Engineer: The target is a TubC N-terminal docking domain-containing protein from Burkholderiaceae, possibly just one domain of it. Its site spans helices, strands and loops and is rich in arginine.

The target sequence is: MTPLEIWIECRRNRITLAVDGDRLTWRGPKDAADRLLPVMRTNREALRECARELAGLPIEDGPFLPFVPCLTPEQMKEWQKELFDAVTELARLEHWTDAHYDNVVLTVERQPVSTLRPDLTYFRERLAKVRTPHKS

The starting design, a 72-residue minibinder, is: SPEEKHKEYYRNMFENEIQFHRDVLEAIEAGRKYGGVYDYDEDEPLYEFDNIKNSREQIAYYASLIATVEGR

This is the structural model for those sequences.
């Protein structure tokens, strides 16, 4: 299971992951936690990073609400794919170098859940401008 | 309109958090055992946690954010 998949499974089971300093903590139903603890322990560092980003910590000067990681698992998968497709098409139309494209794709794969929809909107608007030049 | 779709996106995010916390309250009312806060490596809680109070506060918080997004 990926760290994001583990986080989704925790949320489905009403388990909250949190970062308390450099410590990863959990709260929720103990029976559900006991089932998930083996996979959570194996992925502790990755889950700590995931929980830090998904706790909605403020992103200064950002155009979005970074403190609300609210997507359903189905919405996350759909929006992540749509974001990747939009970035890939923009890269083709703007003639990005392979290195630039690879870096952006890596960012899309690792971005916080809270940024998926705002970033999708951003790249779709850029894509529309490239396809239909902005009238001055 | 893109502005209306943007507002709907944040409203849906906030409603999903409200539903998460309603599910927590419902599970506790149904007798699901919740405890304090745990480290991954501990069988005993690091400290006690008021799960009911927290979820009620989160619901109220996100409801206020929905009102803001709707321009109320």
């Amino acid at each position: 299971m990926t760290p994001l998949e583990i986080w989704i499974e925790c949320r489905r089971n009403r388990i909250t992951l949190a970062v308390d300093g450099d410590r990863l903590t959990w709260r929720g139903p103990k029976d559900a936690a006991d089932r998930l603890l083996p996979v959570m322990r194996t992925n502790r560092e990755a889950l700590r990073e995931c929980a830090r980003e998904l706790a909605g910590l403020p992103i200064e000067d950002g155009p979005f609400l970074p403190f609300v990681p609210c997507l359903t698992p189905e919405q996350m998968k759909e929006w992540q794919k749509e974001l990747f497709d939009a970035v890939t098409e923009l890269a083709r139309l703007e003639h990005w170098t392979d290195a630039h494209y690879d870096n952006v794709v890596l960012t899309v794969e690792r971005q916080p859940v809270s940024t998926l929809r705002p970033d999708l909107t951003y790249f779709r608007e850029r894509l529309a401008k490239v396809r239909t030049p902005h009238k001055s | 309109s893109p502005e209306e779709k943007h507002k709907e996106y944040y409203r849906n995010m906030f409603e999903n958090e409200i539903q998460f916390h309603r599910d927590v309250l419902e599970a506790i009312e149904a007798g699901r055992k919740y405890g304090g806060v745990y480290d991954y490596d501990e069988d005993e809680p690091l400290y006690e946690f008021d799960n009911i109070k927290n979820s009620r506060e989160q619901i109220a918080y996100y409801a206020s954010l929905i009102a803001t997004v709707e321009g109320r």

Analyst: The binder has two helices joined by a long loop. All structures and binding outcomes here are computed, not measured.

Engineer: Is predicted binding lower or higher after p.Leu46Met, in the binder's loop?

Analyst: Neither; essentially the same. Leu46 rests against target Arg23, while methionine only grazes target Arg23 and Thr25 in a shifted pose. The start remains the incumbent, the best design so far and the basis for the next candidate.

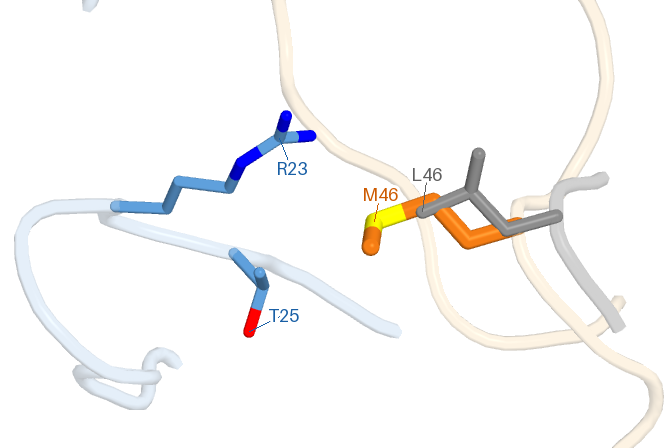
Replacement p.Leu46Met near target Arg23 and Thr25, with the old binder overlaid on the new pose, the old side chain gray, the new one orange and target residues blue. Dashes in these pictures mark polar contacts in a single prediction; the discussion ignores those that don't recur across predictions.

Engineer: Weaker or stronger: the binder with p.Phe14Leu/p.Glu17Ala, in the first helix?

Analyst: Predicted weaker. Phe14 has no steady target contact in the incumbent, while Glu17 forms a salt bridge with target Arg11. Losing that charge pair is a plausible cause, but the replacements come together and this candidate cannot be placed reliably on the target.

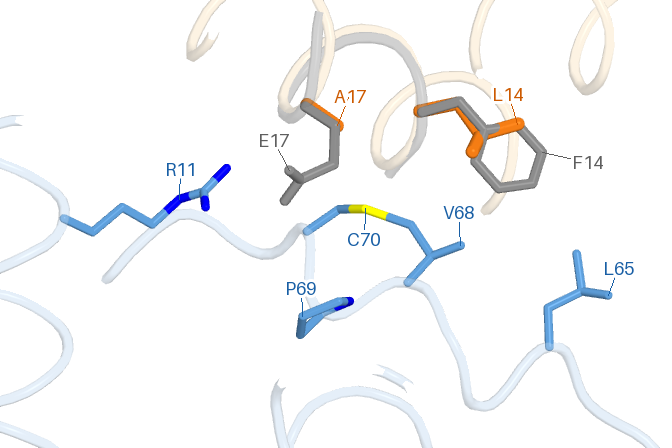
Replacements p.Phe14Leu/p.Glu17Ala overlaid on the earlier pose, with target Arg11, Leu65 and Val68.

Engineer: Is the loop replacement p.Tyr40Val an improvement or a regression over the incumbent?

Analyst: A large predicted improvement, and it becomes the incumbent. Tyr40 lies against target Leu24, Arg41 and Arg44. In a shifted pose, valine nestles against target Leu24, Met40 and Arg41, and its backbone hydrogen-bonds to Arg41 and to the backbone of Leu24. A small, beta-branched side chain probably lets the loop pair with the target strand. Elsewhere, binder Glu3 gains a salt bridge with target Lys129, and binder Tyr10 hydrogen-bonds to the target backbone at Thr115 and Asp119.

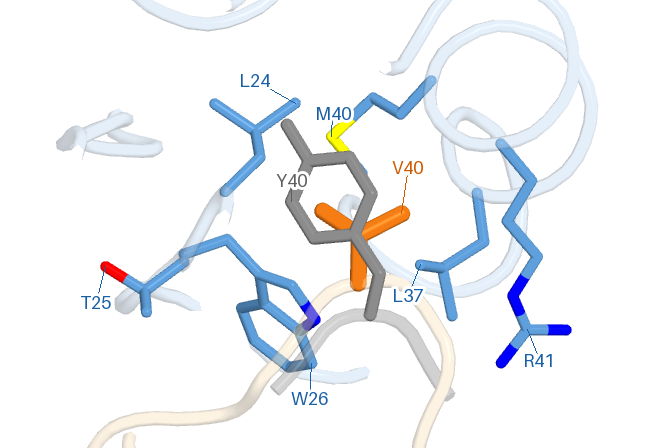
Replacement p.Tyr40Val with target Leu24, Met40 and Arg41, the old binder overlaid on the new pose.

Engineer: How does p.Met13Leu/p.Arg32Glu, in the first helix and loop, affect recognition of the target?

Analyst: Predicted recognition improves, and both replacements carry forward. Arg32 pairs with target Asp31 but sits near the positive charges of target Arg14 and Arg35. Glutamate instead forms a salt bridge with Arg14, still touching target Pro29. Leu13 keeps methionine's contact with target Phe64 but here loses Thr115. Turning repulsion into attraction may explain the gain, though neither replacement is tested alone.

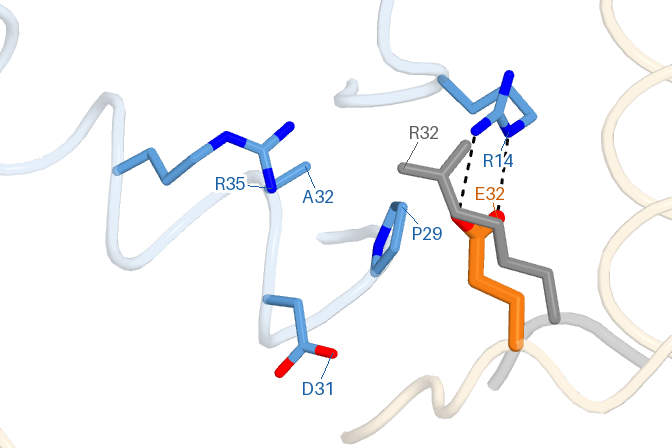
Replacement p.Arg32Glu with target Arg14, Pro29, Asp31 and Arg35.

Engineer: Is p.Lys5Glu/p.His6Val, early in the first helix, expected to enhance or reduce affinity?

Analyst: Expected to enhance it, making this the incumbent. Lys5 has no steady partner, whereas Glu5 forms a salt bridge with target Arg126 and a backbone hydrogen bond to target Tyr122. Position 6 trades histidine's contacts with target Asp119 and Tyr122 for valine packing against Trp96, His100 and Phe123, whose rings suit a nonpolar neighbour. Either replacement could be responsible.

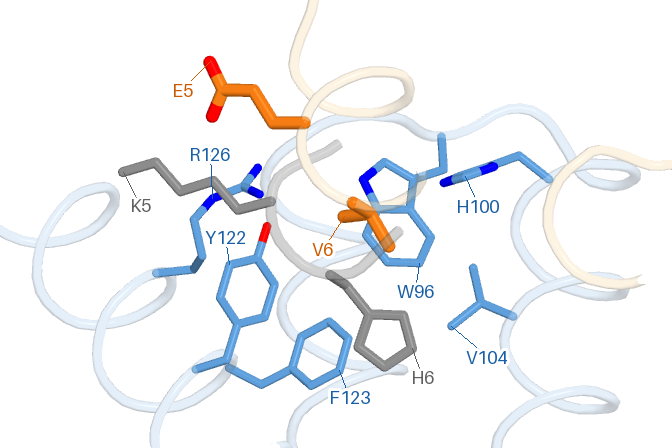
Replacements p.Lys5Glu/p.His6Val with target Trp96, His100, Tyr122, Phe123 and Arg126, the old binder overlaid on the new pose.

Engineer: Is binding lower or higher after p.Glu5Asn?

Analyst: Neither; it is predicted to be essentially the same, so Glu5 stays. Asparagine keeps the backbone bond to target Tyr122 and replaces the salt bridge with hydrogen bonds to target Tyr122 and Arg126. A negative charge seems optional here.

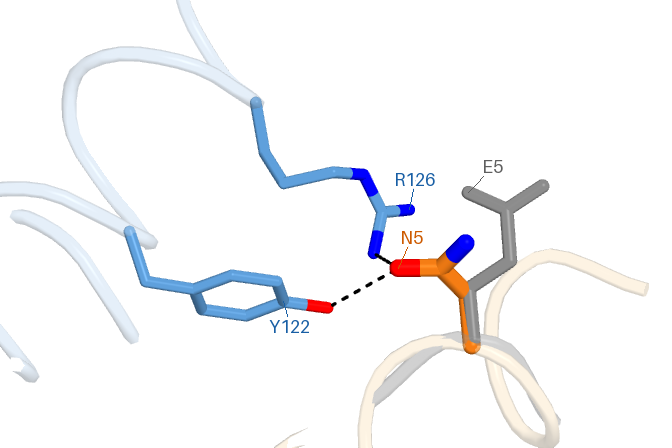
Replacement p.Glu5Asn with target Tyr122 and Arg126.

Engineer: Weaker or stronger: the binder with p.Tyr9His/p.Ser64Trp, one in each helix?

Analyst: Neither, as modelled, and the incumbent stays. His9 retains tyrosine's hydrogen bond to target Asp119 and its packing against Tyr122, but not its bonds to the target backbone. Trp64 leans on target Arg110, where serine makes a hydrogen bond. New packing elsewhere along the first helix may offset the losses.

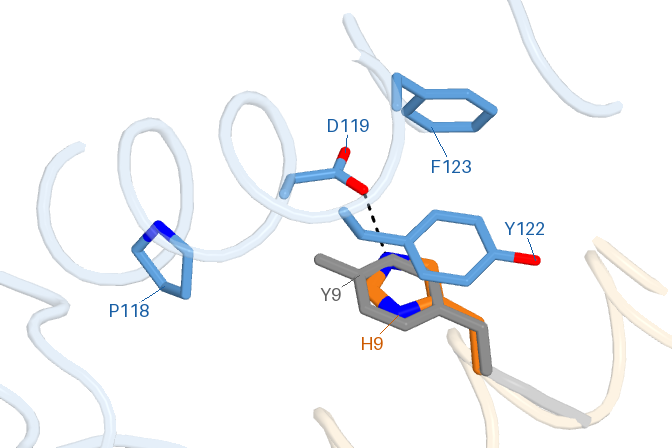
Replacement p.Tyr9His with target Pro118, Asp119 and Tyr122.

Engineer: Is p.Tyr62Ile, in the second helix, an improvement or a regression?

Analyst: A predicted regression. Tyr62 packs against target Pro112, while isoleucine finds no lasting contact. Backbone hydrogen bonds from binder Glu5 and Val69 also disappear. Aromatic rings sit well against proline, and the shorter isoleucine probably cannot reach it.

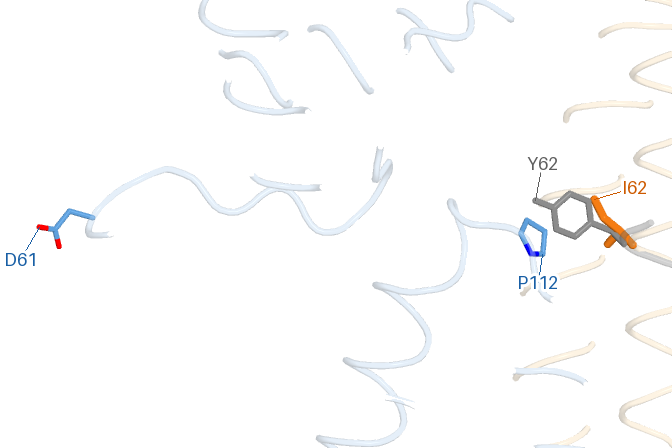
Replacement p.Tyr62Ile with target Asp61 and Pro112.

Engineer: What does p.Glu3Val/p.Leu65Val, again one in each helix, do to recognition?

Analyst: Predicted recognition suffers. Val3 keeps glutamate's contact with target His100 but loses Trp96 and the hydrogen bonds to Thr97. Leu65 lies against target Arg110 and Gln111, whereas valine only brushes Thr107 and Arg110. Shorter reach may matter, but the two effects are not separated.

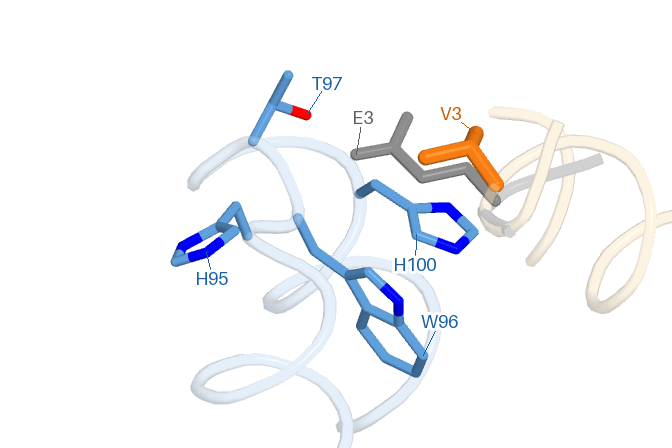
Replacement p.Glu3Val with target Trp96, Thr97 and His100.

Engineer: Is p.Asn16Trp/p.Val69Tyr, in the first and second helices, expected to enhance or reduce affinity?

Analyst: Expected to reduce it. Asn16 hardly reaches target Arg11, while tryptophan spreads over Arg11 and the target stretch from Ile59 to Pro66. Tyr69 reaches target Asn103 and Val104 and still bonds to Thr107, but without valine's backbone bond or packing there. Binder Glu5 also loses its bond to target Tyr122. With so much added contact, the decline has no clear explanation.

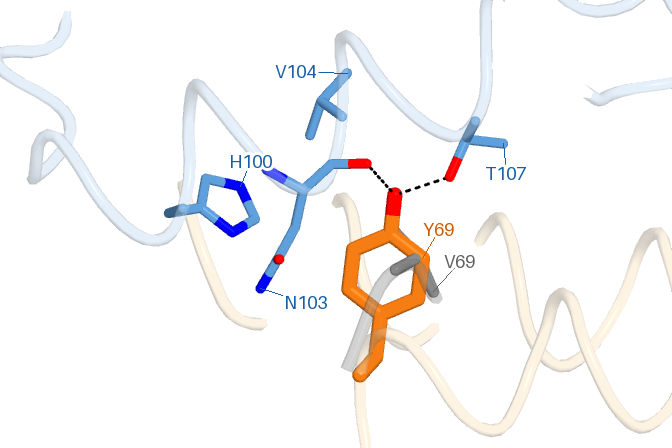
Replacement p.Val69Tyr with target Asn103, Val104 and Thr107.

Engineer: Is binding lower or higher after p.Glu3Asn/p.Val6Lys?

Analyst: Neither; the prediction is essentially the same, and the incumbent stays. The pose shifts, both positions lose their hold on the target patch around Trp96 and His100, and binder Glu5 lets go of target Tyr122 and Arg126. The contacts do not explain this tolerance, which suggests the helix tip's interactions are dispensable.

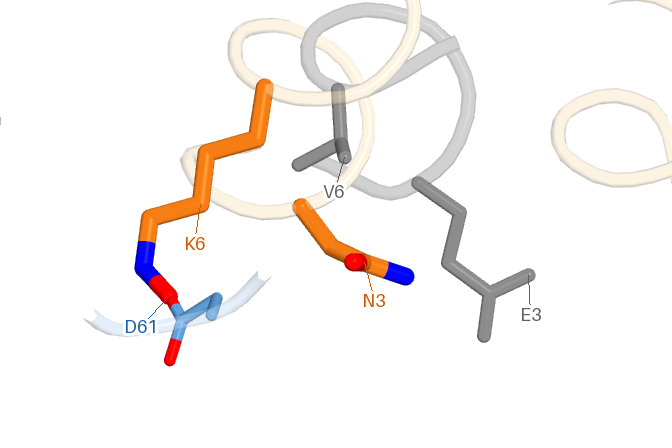
Replacements p.Glu3Asn/p.Val6Lys with target Asp61, the old binder overlaid on the new pose.

Engineer: Weaker or stronger: the binder with p.Tyr9Lys/p.Gly71Gln, in the first helix and the tail?

Analyst: Predicted weaker. Lysine keeps none of Tyr9's contacts with target Pro118, Asp119 and Tyr122, while position 71 only skims target Asn103 either way. Losing the ring and its hydrogen bonds is the likelier cause, though it is not isolated.

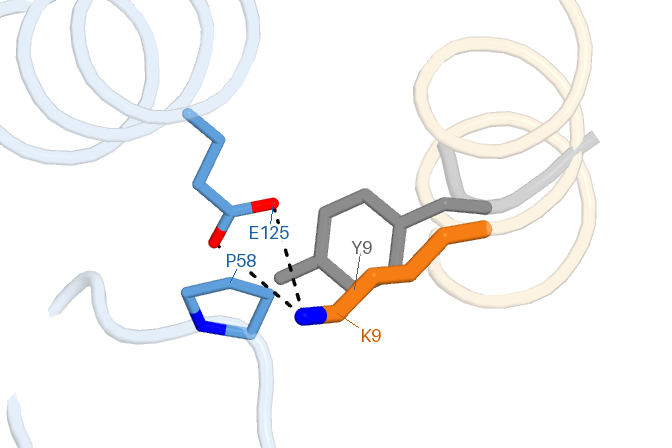
Replacement p.Tyr9Lys with target Pro58 and Glu125, the old binder overlaid on the new pose.

Engineer: Is p.Tyr10His, in the first helix, an improvement or a regression?

Analyst: A regression in computed binding. Histidine keeps tyrosine's contacts with target Asp119 and Phe123 but touches Tyr122 instead of Thr107. Neighbouring binder Tyr9 loses its hydrogen bonds to Asp119, so the larger ring may help hold this whole cluster in place.

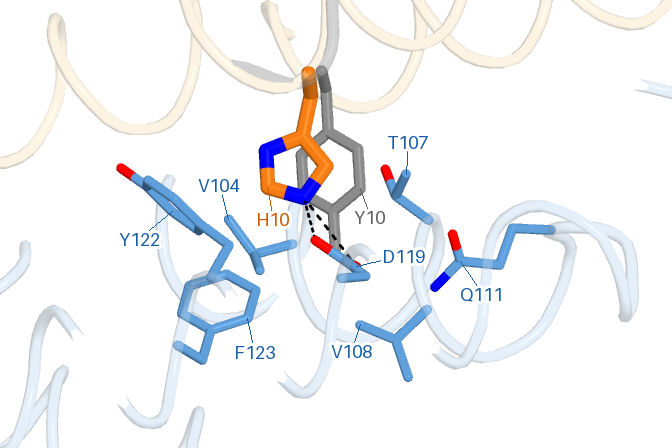
Replacement p.Tyr10His with target Thr107, Asp119, Tyr122 and Phe123.

Engineer: How does p.Phe49Asp/p.Leu65Phe, in the loop and second helix, affect recognition?

Analyst: Modelled recognition suffers. Asp49 keeps the contact with target Arg27 and adds a salt bridge. Phe65 extends beyond target Arg110 and Gln111 to Pro112, but binder Tyr61 and Tyr62 both lose that proline. The new ring may displace them, although losing Phe49 could also contribute.

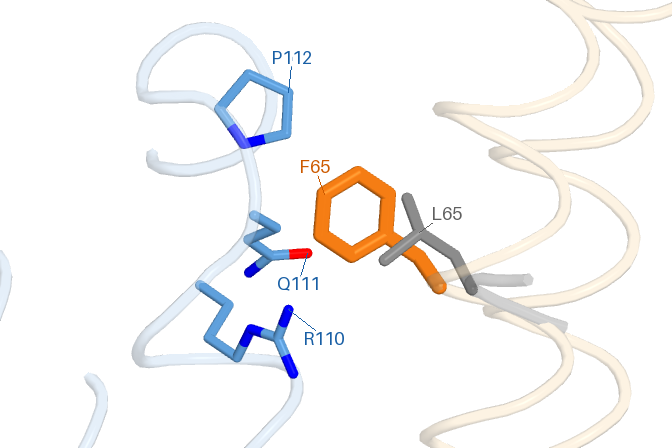
Replacement p.Leu65Phe with target Arg110, Gln111 and Pro112.

Engineer: Is p.Phe20Trp, in the first helix, expected to enhance or reduce affinity?

Analyst: Expected to do neither, so Phe20 stays. Both rings lie against target Arg11 and Arg14. Tryptophan adds a hydrogen bond to the Arg11 backbone, which may merely replace a bond to water.

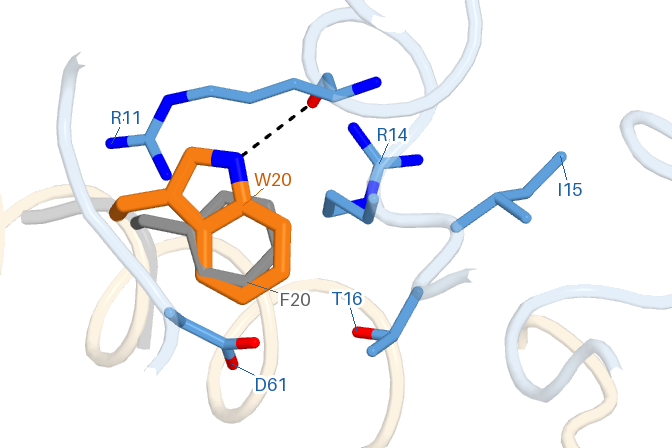
Replacement p.Phe20Trp with target Arg11 and Arg14.

Engineer: Is binding lower or higher after p.Glu5Met?

Analyst: Neither; predicted binding is about level, and the incumbent holds. Methionine keeps the backbone bond to target Tyr122 and lies along target Arg126 without a salt bridge. As with asparagine, the charge appears unnecessary.

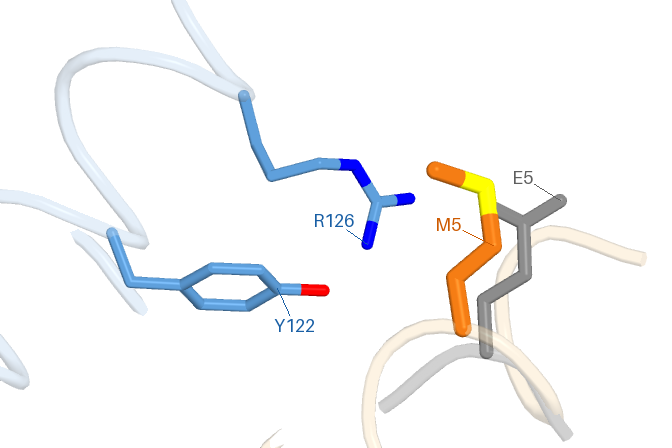
Replacement p.Glu5Met with target Tyr122 and Arg126.

Engineer: Weaker or stronger: the binder with p.Leu13Ile?

Analyst: Neither, by prediction, so Leu13 stays. In the incumbent, leucine touches target Phe64 and Thr115, while isoleucine only grazes Thr115. That packing seems to contribute little.

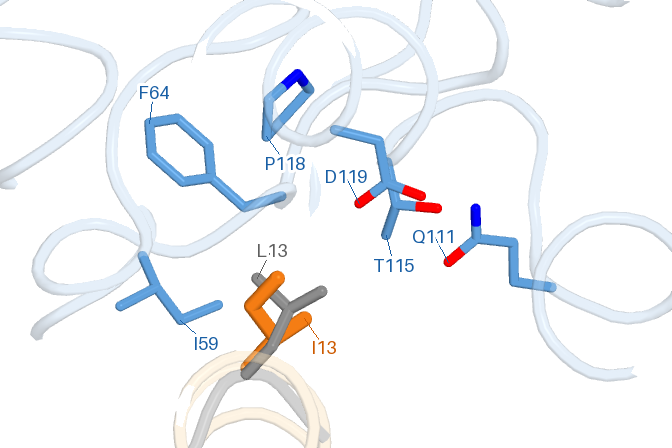
Replacement p.Leu13Ile with target Phe64 and Thr115.

Engineer: Is p.Glu3Tyr/p.Tyr38Lys, in the first helix and loop, an improvement or a regression?

Analyst: A predicted regression. Of glutamate's partners, Tyr3 keeps only target His100. Tyr38 packs against target Trp26 and pairs with its backbone, whereas lysine makes just a backbone bond to target Thr25. A positive side chain may sit poorly on this arginine-flanked strand, though either replacement could contribute.

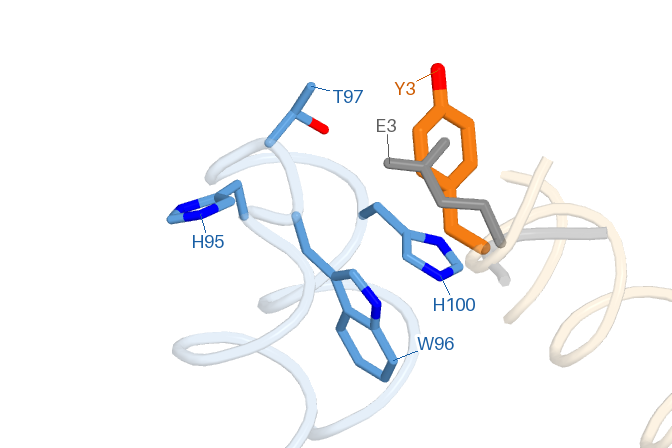
Replacement p.Glu3Tyr with target Trp96, Thr97 and His100.

Engineer: What does p.Glu3Gln/p.Asn16Gln do to recognition?

Analyst: Predicted recognition looks essentially the same, and neither is adopted. Gln3 preserves the packing against target Trp96 and His100 and the bond to the Thr97 backbone, probably because its shape resembles glutamate's. Position 16 still scarcely meets target Arg11.

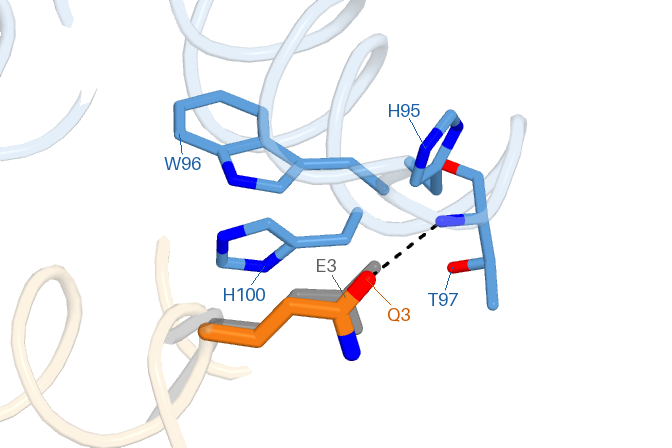
Replacement p.Glu3Gln with target Trp96, Thr97 and His100.

Engineer: Which design is best overall?

Analyst: The fifth candidate, which differs from the start by p.Lys5Glu/p.His6Val/p.Met13Leu/p.Arg32Glu/p.Tyr40Val. It is predicted to bind far better than the start, with a confidently modelled interface.

Its sequence is: SPEEEVKEYYRNLFENEIQFHRDVLEAIEAGEKYGGVYDVDEDEPLYEFDNIKNSREQIAYYASLIATVEGR

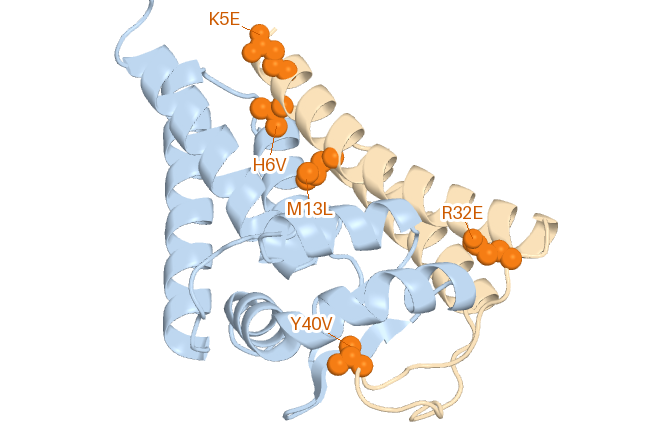
The whole final complex, with the target pale blue, the binder pale orange and side chains that differ from the start as orange spheres.

Engineer: What does this target want from a binder?

Analyst: The predictions favor a loop paired backbone to backbone with the target strand, binder Val40 with target Leu24 and binder Tyr38 with target Trp26. Compact valine in place of tyrosine at 40 is the only gain traced to a single replacement. They also favor acidic residues facing the target's arginines, binder Glu17 at Arg11 and binder Glu32 at Arg14, although that evidence comes from paired replacements.

In the helices, they favor tyrosine at binder position 10 beside target Asp119 and Phe123, and at 62 against target Pro112. Less certainly, they favor a hydrogen-bonding ring at 9 and a medium-sized leucine at 65. Binder position 5 accepts glutamate, asparagine or methionine, 13 accepts leucine or isoleucine, and 20 accepts phenylalanine or tryptophan.

The predictions argue against shrinking binder Tyr10 or Tyr62 and, with the caution due to paired replacements, against lysine at 9 or 38, arginine at 32, and added bulk that gains contacts while disturbing the second helix's fit along target Thr107 to Pro112.